# Fitting a minibinder to a hemerythrin domain protein

The surface this binder covers is mostly helical: a greasy stretch of leucine, isoleucine and proline side chains, flanked by positively charged arginines and a lysine. It belongs to a hemerythrin domain-containing protein from Microbacteriaceae, and the binder is a 70-residue miniprotein that lays two helices and a loop against it.

Target sequence: MAEKLPSSGSLPDGQVAGCDTSGMILVHRIFRWLYRELPLLVRDVQAGDVERAGVVGIYAKLDFFALHLHHRTEDTILWDRLAARDPACAVHVDLMRAQHAEVASQLARIEPQLDPWLETADAGLRDAFAGDIEFLRDTLLVHLGREEDDILPVAGAVMSQQEWDQLEAHTRKTLLARRRDFPRDVLSLQLGLLLASVPEAEREEWYHANVPAPIRLLHLLLMKRRYDRAMQELYPDRPVPSMF

Starting binder: SDEALLDALDLIDDMFEDIAEAVDGAGQALYDAIYDALVYFMFTNYDLDDDDKEKVKAHIAEEVEKLKAR

In silico complex, binder last:
């Protein structure tokens, strides 16, 4: 049975309202970067280069899955709590549900285009695919901005830190459960992208404050190398573009 | 469940392939830290009952011993 969430209208016993939502800003910076970069990577594949299309396609599948998961996690954990605990927020919650449905609708139009493009790396298929991703990128930029402005302050006020942390835990456990669907280490990619989303001047302090010591050891021994190899594969001829 | 346990054991094996490449000439303190880090990672990411937790710890210990013997 899936982990049972507490009643939306009340905090679990022993939990206090109030949480730090700043991690969502980092997650949203990652998604802005992913959807900025994906259509650029797609358009840079030369007509007929099925090998390069295949490489980009690995990361396209991850980007599509990650966005679905991000929104499904919010839909599962966040909205009912906000609406129940701050009824004035209900209009913002309704807009978020509608925007998530629109994003899902666009993904449903985009995802079937991948395999046909991968077969031949046809320039026409490439350009149509990239164009639809660019439209999704623009939709997503508006949506993420609204969520940051209208949702995060309410969530910070009415959810406990333990409830808020369920968002990250659910995402990580789902990625891990589905890891065999993806030929790259999804958790190493997640940590590497998260580090890249922290401004460079703050990154070392953030890392020690937010990544537990056991995980920092695993990062040193394997996860950083797995991330760096994925980024070298994706950007073989240039530095990884900055998220800033 | 048996599926979760088997998935967890497979992930441990995969992680030790990379760890083995990263570790050269380690002392006992590093091996202890690797054991503790893998246990932390696995218990944080899998909902295992007590019996399966002991099987996971035993498997990690076995992989650490192989690493030391290299």
């Amino acid at each position: 049975m899936a982990e049972k969430l507490p009643s939306s209208g009340s905090l679990p016993d022993g939990q206090v309202a109030g949480c730090d939502t700043s991690g969502m800003i980092l997650v949203h910076r990652i998604f802005r970067w992913l959807y900025r970069e994906l259509p650029l990577l797609v358009r840079d594949v030369q007509a007929g280069d099925v090998e390069r299309a295949g490489v980009v396609g690995i990361y396209a599948k991850l980007d599509f899955f990650a966005l679905h998961l991000h929104h499904r996690t919010e839909d599962t954990i966040l909205w009912d709590r906000l609406a129940a605990r701050d009824p004035a927020c209900a209009v913002h919650v309704d807009l978020m549900r509608a925007q998530h449905a629109e994003v899902a609708s666009q993904l449903a139009r985009i995802e079937p285009q991948l395999d046909p493009w991968l077969e031949t790396a046809d320039a026409g298929l490439r350009d149509a695919f990239a164009g639809d991703i660019e439209f999704l990128r623009d939709t997503l930029l508006v949506h993420l901005g609204r969520e940051e402005d209208d949702i995060l302050p309410v969530a910070g006020a009415v959810m406990s830190q333990q409830e808020w942390d369920q968002l990250e835990a659910h995402t990580r456990k789902t990625l891990l459960a589905r890891r065999r669907d993806f030929p790259r280490d999804v958790l190493s990619l997640q940590l590497g992208l998260l580090l890249a989303s922290v401004p460079e001047a703050e990154r070392e302090e953030w890392y020690h404050a937010n990544v537990p010591a056991p995980i920092r050891l695993l990062h040193l021994l394997l996860m950083k190398r797995r991330y760096d190899r994925a980024m070298q594969e994706l950007y073989p001829d240039r530095p990884v573009p900055s998220m800033f | 469940s048996d599926e979760a346990l088997l998935d967890a054991l497979d992930l441990i094996d995969d992680m030790f392939e990379d760890i083995a490449e990263a570790v050269d000439g380690a002392g006992q303190a590093l091996y202890d830290a690797i054991y503790d880090a893998l246990v932390y990672f696995m218990f944080t990411n899998y909902d295992l009952d007590d019996d399966d937790k002991e099987k996971v710890k035993a498997h990690i210990a076995e992989e650490v011993e192989k690493l030391k013997a290299r």

The target's nonpolar stretch includes L176, L187, P212, P214, I215, L217, L218, L221 and L222. Its charges come from R172, K173, R179, R180, R225 and R226. Throughout, residues numbered above 70 are the target's, and the rest are the binder's.

All structures here are computer models, and all binding effects are predicted from them rather than measured. Each variant adds one mutation to the incumbent, the best design so far, and is compared with it.

## 1. Y40F

Problem: Y40, on the binder's second helix, rests against the target's P212, P214 and I215. What would you expect Y40F to do to binding strength?

Solution: Probably strengthen it, and this variant becomes the incumbent. F40 keeps the same partners, though binder T44 loses a backbone hydrogen bond to R172. The patch is nonpolar, so it plausibly suits a ring without a hydroxyl.

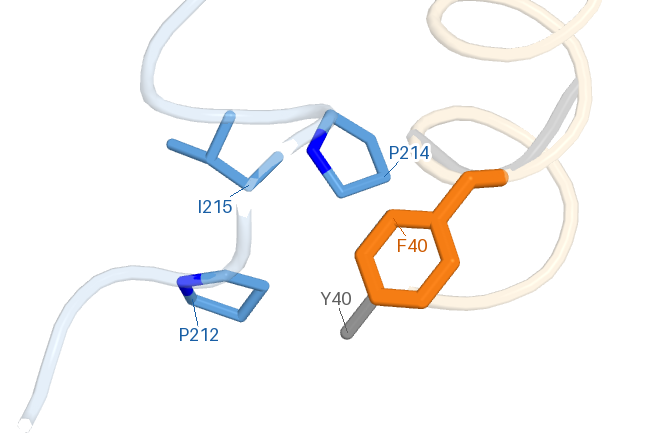
Y40F beside P212, P214 and I215, with the old side chain gray, the new one orange and target residues blue. Dashes in these pictures mark polar contacts in a single prediction; the discussion ignores those that don't recur across predictions.

## 2. L11I

Problem: L11, on the first helix, lies against the target's L176 and R179. How does L11I compare with the incumbent?

Solution: It is predicted to underperform badly, and is dropped. I11 touches the same residues, while binder Y46 loses its hydrogen bond to R179. Isoleucine branches closer to the backbone than leucine, so shape may be the trouble.

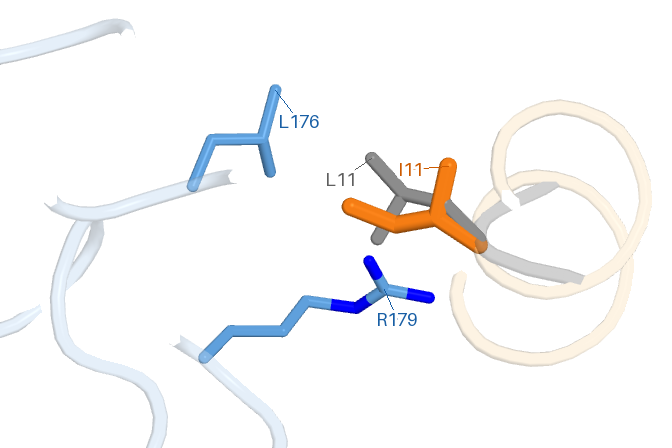
L11I with the target's L176 and R179.

## 3. L11M

Problem: L11M puts an unbranched side chain where leucine meets L176 and R179. Does it disrupt association with the target?

Solution: Yes, severely, in the prediction, so leucine stays. M11 keeps both partners, and the contacts don't explain the fall. Taken with isoleucine, it suggests that leucine's particular shape matters beyond its greasiness.

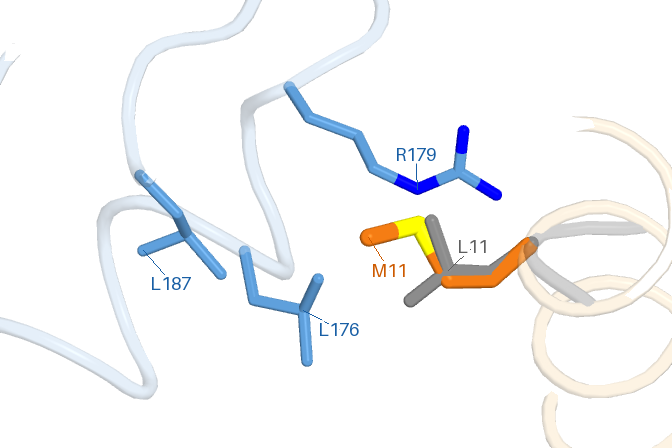
L11M with the target's L176, R179 and L187.

## 4. Y46W

Problem: Y46, in the loop after the second helix, touches the target's L176 and hydrogen bonds to R179. What does Y46W do to affinity?

Solution: It leaves predicted affinity about unchanged, and the incumbent stands. W46 still covers L176 but gives up the hydrogen bond. Elsewhere, binder L38 gains contact with L218 and L11 loses L176. Either aromatic ring seems adequate, and the bond looks dispensable.

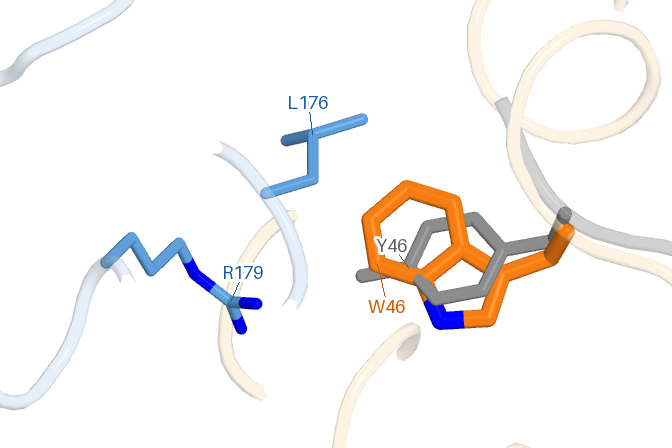
Y46W with the target's L176 and R179.

## 5. A37M

Problem: A37, on the second helix, sits against the target's P214 and L218. How does A37M affect the thermodynamic favourability of binding?

Solution: The computed favourability goes down sharply, so alanine stays. M37 adds L217 to its neighbours and binder I19 reaches L222, but hydrogen bonds from D14 to R226 and Y46 to R179 disappear. A longer side chain may wedge a close-fitting interface out of position.

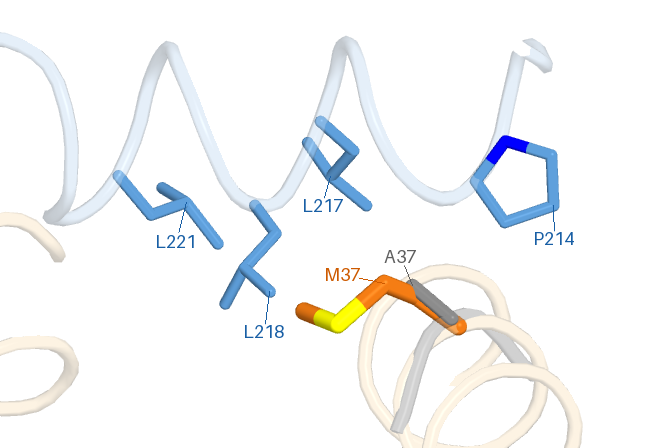
A37M with the target's P214, L217, L218 and L221.

## 6. A37Y

Problem: A37Y replaces the methyl group facing P214 and L218 with an aromatic ring. Does the binder become less sticky toward the target?

Solution: Yes, it is predicted to be far less sticky, and the variant is discarded. The binder cannot be placed reliably, so there are no trustworthy contacts to read. Lack of room for the ring is a reasonable guess.

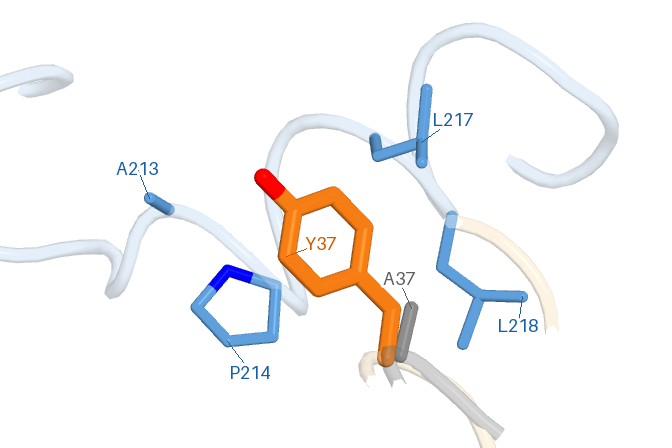
A37Y with the target's A213, P214, L217 and L218.

## 7. N45E

Problem: N45, at the end of the second helix, hydrogen bonds to the target's R172 and touches L176. What would you expect of N45E?

Solution: Probably much weaker binding, so asparagine stays. E45 forms a salt bridge with R172 but leaves L176. Binder L11 also loses L176 and Y46 its bond to R179, while A37 gains L217 and L38 gains L218. The new charge pair may not repay the poorer coverage around L176.

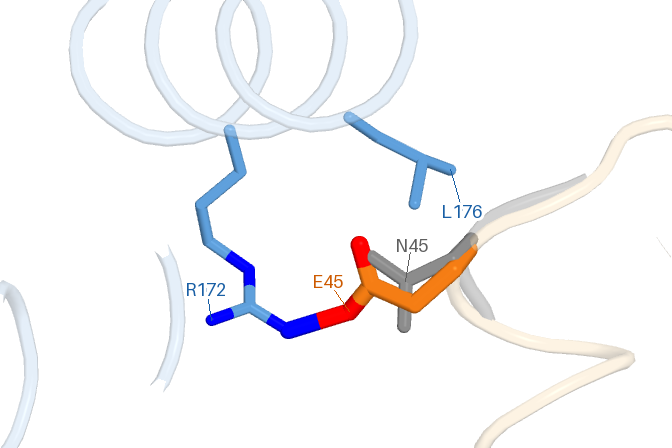
N45E with the target's R172 and L176.

## 8. A33S

Problem: A33, on the second helix, only grazes the target's L217. How does A33S measure up to the incumbent?

Solution: It is predicted to fall far short, and is set aside. S33 grazes L217 too, and binder N45 adds close contact with R172, so the contacts offer no explanation. Serine favours helices less than alanine does, which might contribute.

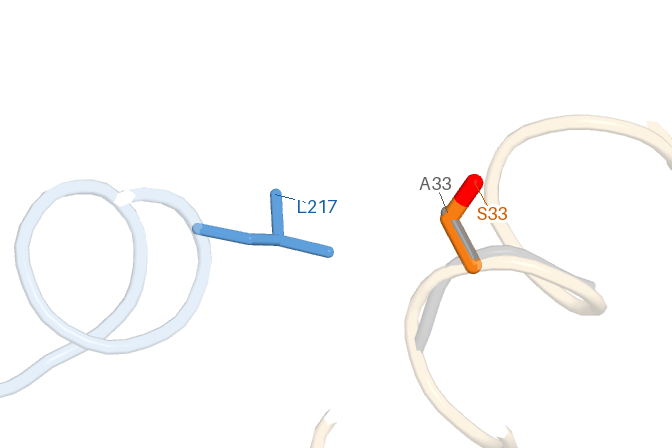
A33S with the target's L217.

## 9. F41V

Problem: F41, on the second helix, spans the target's L187, I215 and L218. Does F41V disrupt association?

Solution: Yes, the modelled association suffers greatly, and phenylalanine stays. V41 reaches only L218. Binder L11 loses L176, M15 loses L218, and a salt bridge between E21 and R225 breaks. A large nonpolar ring seems necessary to fill this space and steady the surrounding interface.

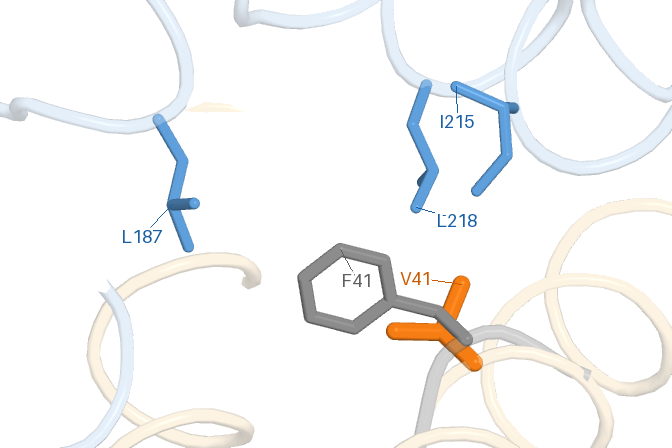
F41V with the target's L187, I215 and L218.

## 10. A37V

Problem: A37V swaps the alanine against P214 and L218 for a small, branched side chain. What does it do to affinity?

Solution: It lowers predicted affinity steeply, and is not kept. V37 picks up L217 and binder I19 picks up L222, but F40 loses P212, F41 loses L187 and L11 loses L176. With methionine, tyrosine and valine all faring poorly, this spot appears to have little room beyond a methyl group.

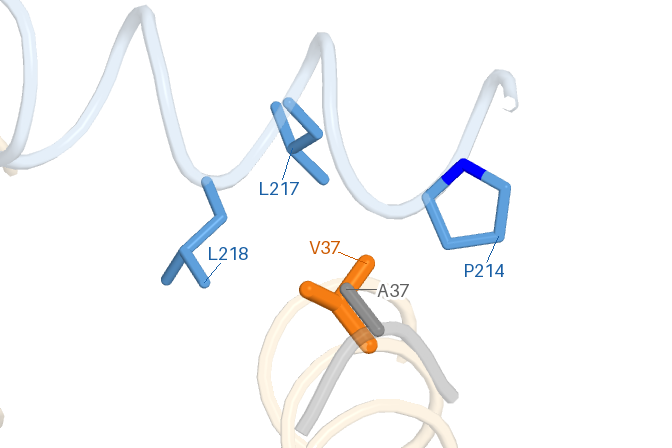
A37V with the target's P214, L217 and L218.

## 11. I19V

Problem: I19, on the first helix, leans on the target's L221. How does I19V affect the favourability of binding?

Solution: It drops a long way in the prediction, so isoleucine stays. V19 loses L221 and merely brushes L222, though binder L38 and N45 gain packing against L218 and R172, respectively. One carbon shorter, valine probably lacks the nonpolar reach this position needs.

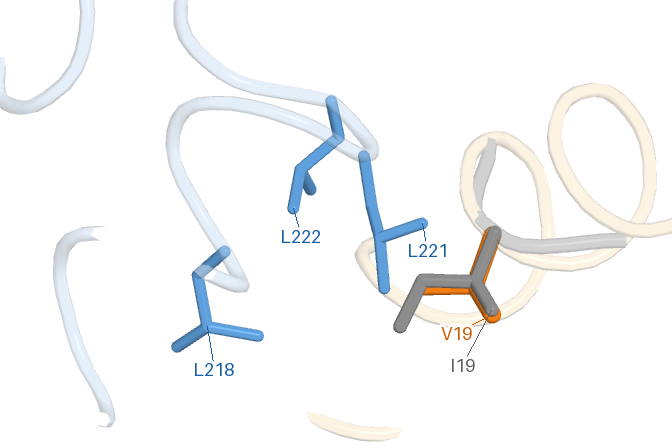
I19V with the target's L218, L221 and L222.

## 12. D10H

Problem: D10, on the first helix, forms salt bridges with the target's R179 and R180. Does D10H make the binder less sticky?

Solution: Yes, it is expected to be much less sticky, and the incumbent holds. H10 touches and hydrogen bonds to R180, but the salt bridges are gone. A mostly neutral histidine is likely a poor substitute for a negative charge beside these arginines.

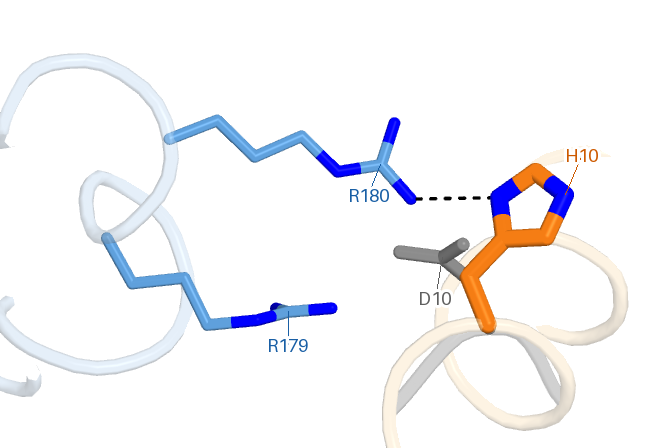
D10H with the target's R179 and R180.

## 13. D10E

Problem: D10E lengthens the acidic side chain that pairs with R179 and R180. What would you expect it to do to binding strength?

Solution: Probably next to nothing, so aspartate stays. E10 bridges only to R180, and binder Y46 loses its bond to R179. Set beside histidine, this suggests that the charge counts for more than its exact placement.

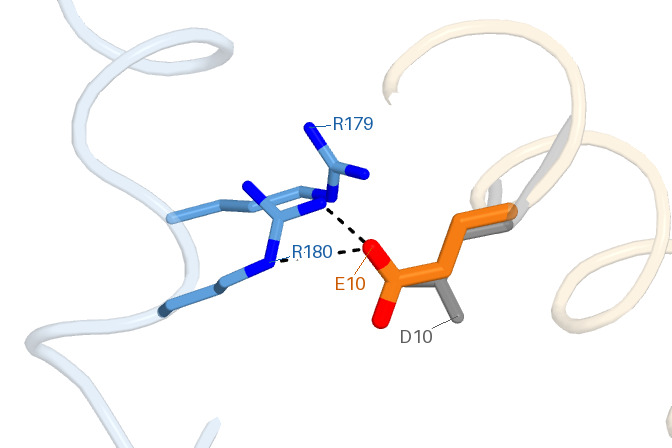
D10E with the target's R179 and R180.

## 14. I19R

Problem: I19R puts a long, positive side chain where isoleucine meets L221. How does it fare against the incumbent?

Solution: It is predicted to do far worse, and is dropped. R19 makes only glancing contact with the target's R225. Binder M15 loses L218, A22 loses L221 and F41 loses L187, although L38 gains L218. Like valine, arginine gives up L221, and repulsion from the target's arginines may add to the cost.

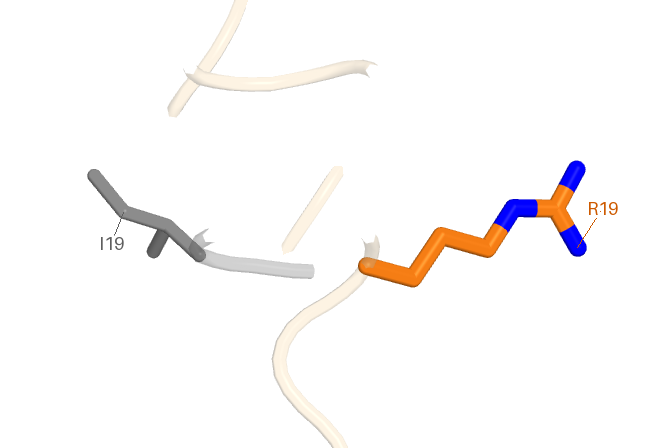
I19R with the old binder overlaid on the new pose and no target residue near enough to draw.

## 15. D7Q

Problem: D7, early in the first helix, forms salt bridges with the target's R179 and R180, plus a backbone hydrogen bond to R179. Does D7Q disrupt association?

Solution: Yes, the predicted disruption is large, so aspartate stays. Q7 just skims A177. Binder D10 and D14 form new links to R179 and L38 gains L218, but L11 loses L176, M15 loses L218 and Y46 loses its hydrogen bond. The negative charge probably helps hold this helix in position.

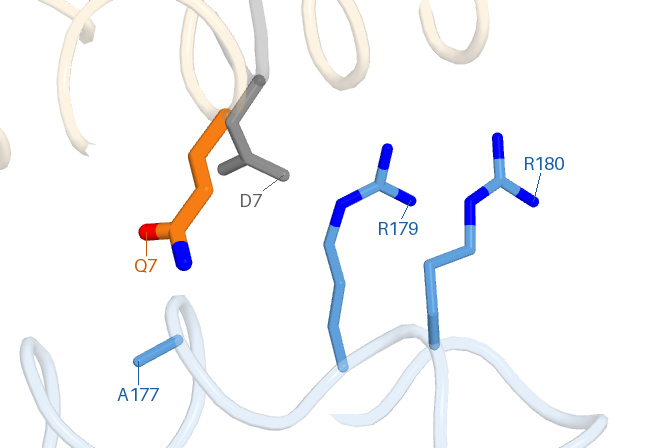
D7Q with the target's A177, R179 and R180.

## 16. L38Y

Problem: L38, on the second helix, is only lightly in contact with the target's L218. What does L38Y do to affinity?

Solution: It cuts computed affinity heavily, and leucine stays. Y38 settles against L218 and binder V23 reaches L221, but M15 loses both L218 and L222, and E21 its salt bridge to R225. The ring seems to win its contact by displacing M15.

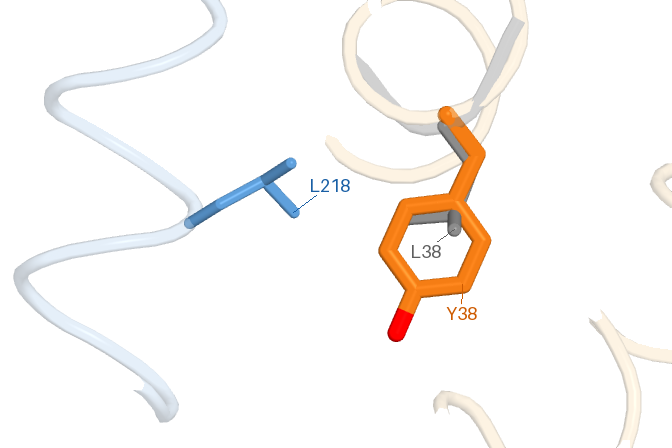
L38Y with the target's L218.

## 17. F41K

Problem: F41K puts a flexible, charged side chain in place of the ring against L187, I215 and L218. How is the favourability of binding affected?

Solution: It is predicted to plunge, so the incumbent is unchanged. The model finds no dependable placement for the binder. Burying a charge among nonpolar residues is generally costly, and lysine, like valine, lacks the broad ring this site appears to prefer.

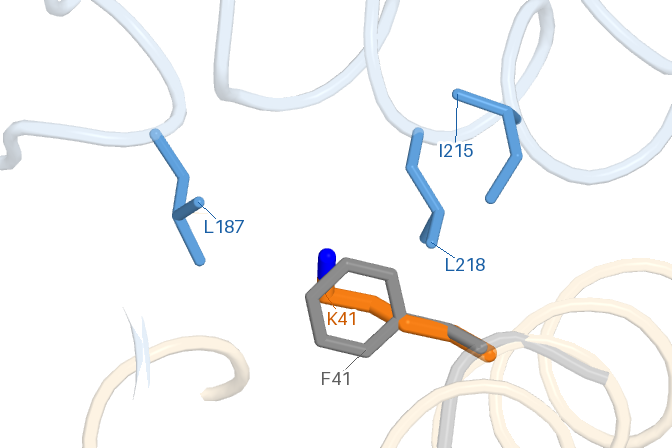
F41K with the target's L187, I215 and L218.

## 18. E21L

Problem: E21, on the first helix, makes a salt bridge with the target's R225 in the incumbent. Does E21L make the binder less sticky?

Solution: No, it is predicted to become stickier, and this variant takes over as incumbent. L21 only brushes R225, and binder Y46 loses its bond to R179, so the contacts don't account for the gain. Perhaps a salt bridge at the rim is worth little, and leucine steadies the helix.

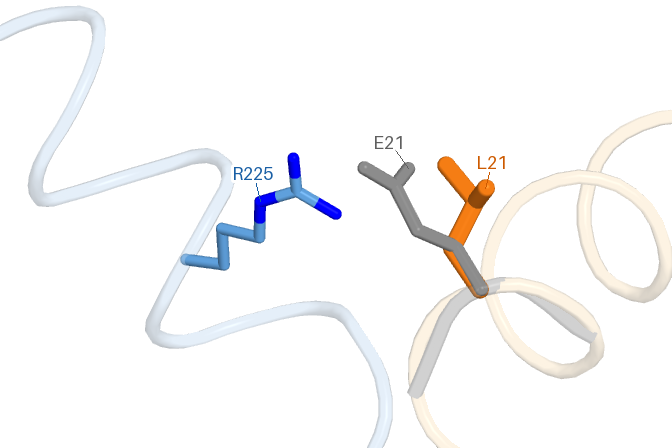
E21L with the target's R225.

## What this target wants

The best design overall carries Y40F and E21L. It is predicted to bind far better than the starting design, with a confidently modelled interface.

Final binder: SDEALLDALDLIDDMFEDIALAVDGAGQALYDAIYDALVFFMFTNYDLDDDDKEKVKAHIAEEVEKLKAR

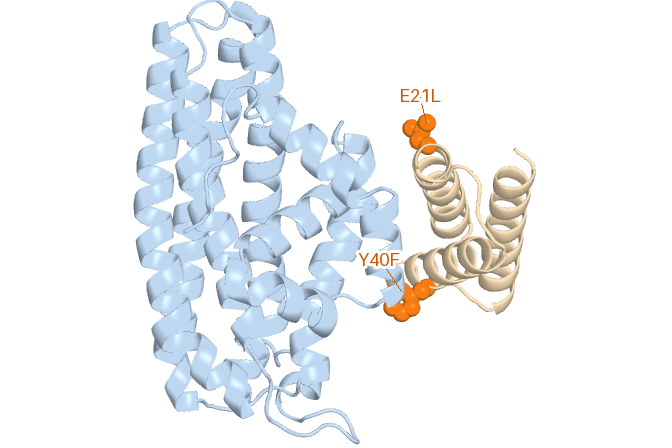
The final complex, with the target pale blue, the binder pale orange, and the side chains changed by Y40F and E21L as orange spheres.

The predictions favor a closely fitted nonpolar centre. On the binder, that means phenylalanine at 40 against P212, P214 and I215, and at 41 against L187, I215 and L218. It also means leucine at 11 against L176, isoleucine at 19 against L221, and a small alanine at 37. M15, A22 and I34 complete the modelled packing but are untested.

Around that centre, they favor negative charge facing R179 and R180: aspartate at 7, and either acid at 10. The untested D14 and D18 pair with R226, and D47 with K173. Acid is not preferred beside every arginine, since asparagine does better than glutamate at 45, and leucine does better at 21. Position 46 accepts tyrosine or tryptophan.

They disfavor extra bulk at 37 or 38, smaller or positively charged side chains at 19 or 41, neutral replacements at 7 or 10, and even modest swaps at 11 or 33. On this surface, a new contact often comes at the expense of the fit next door.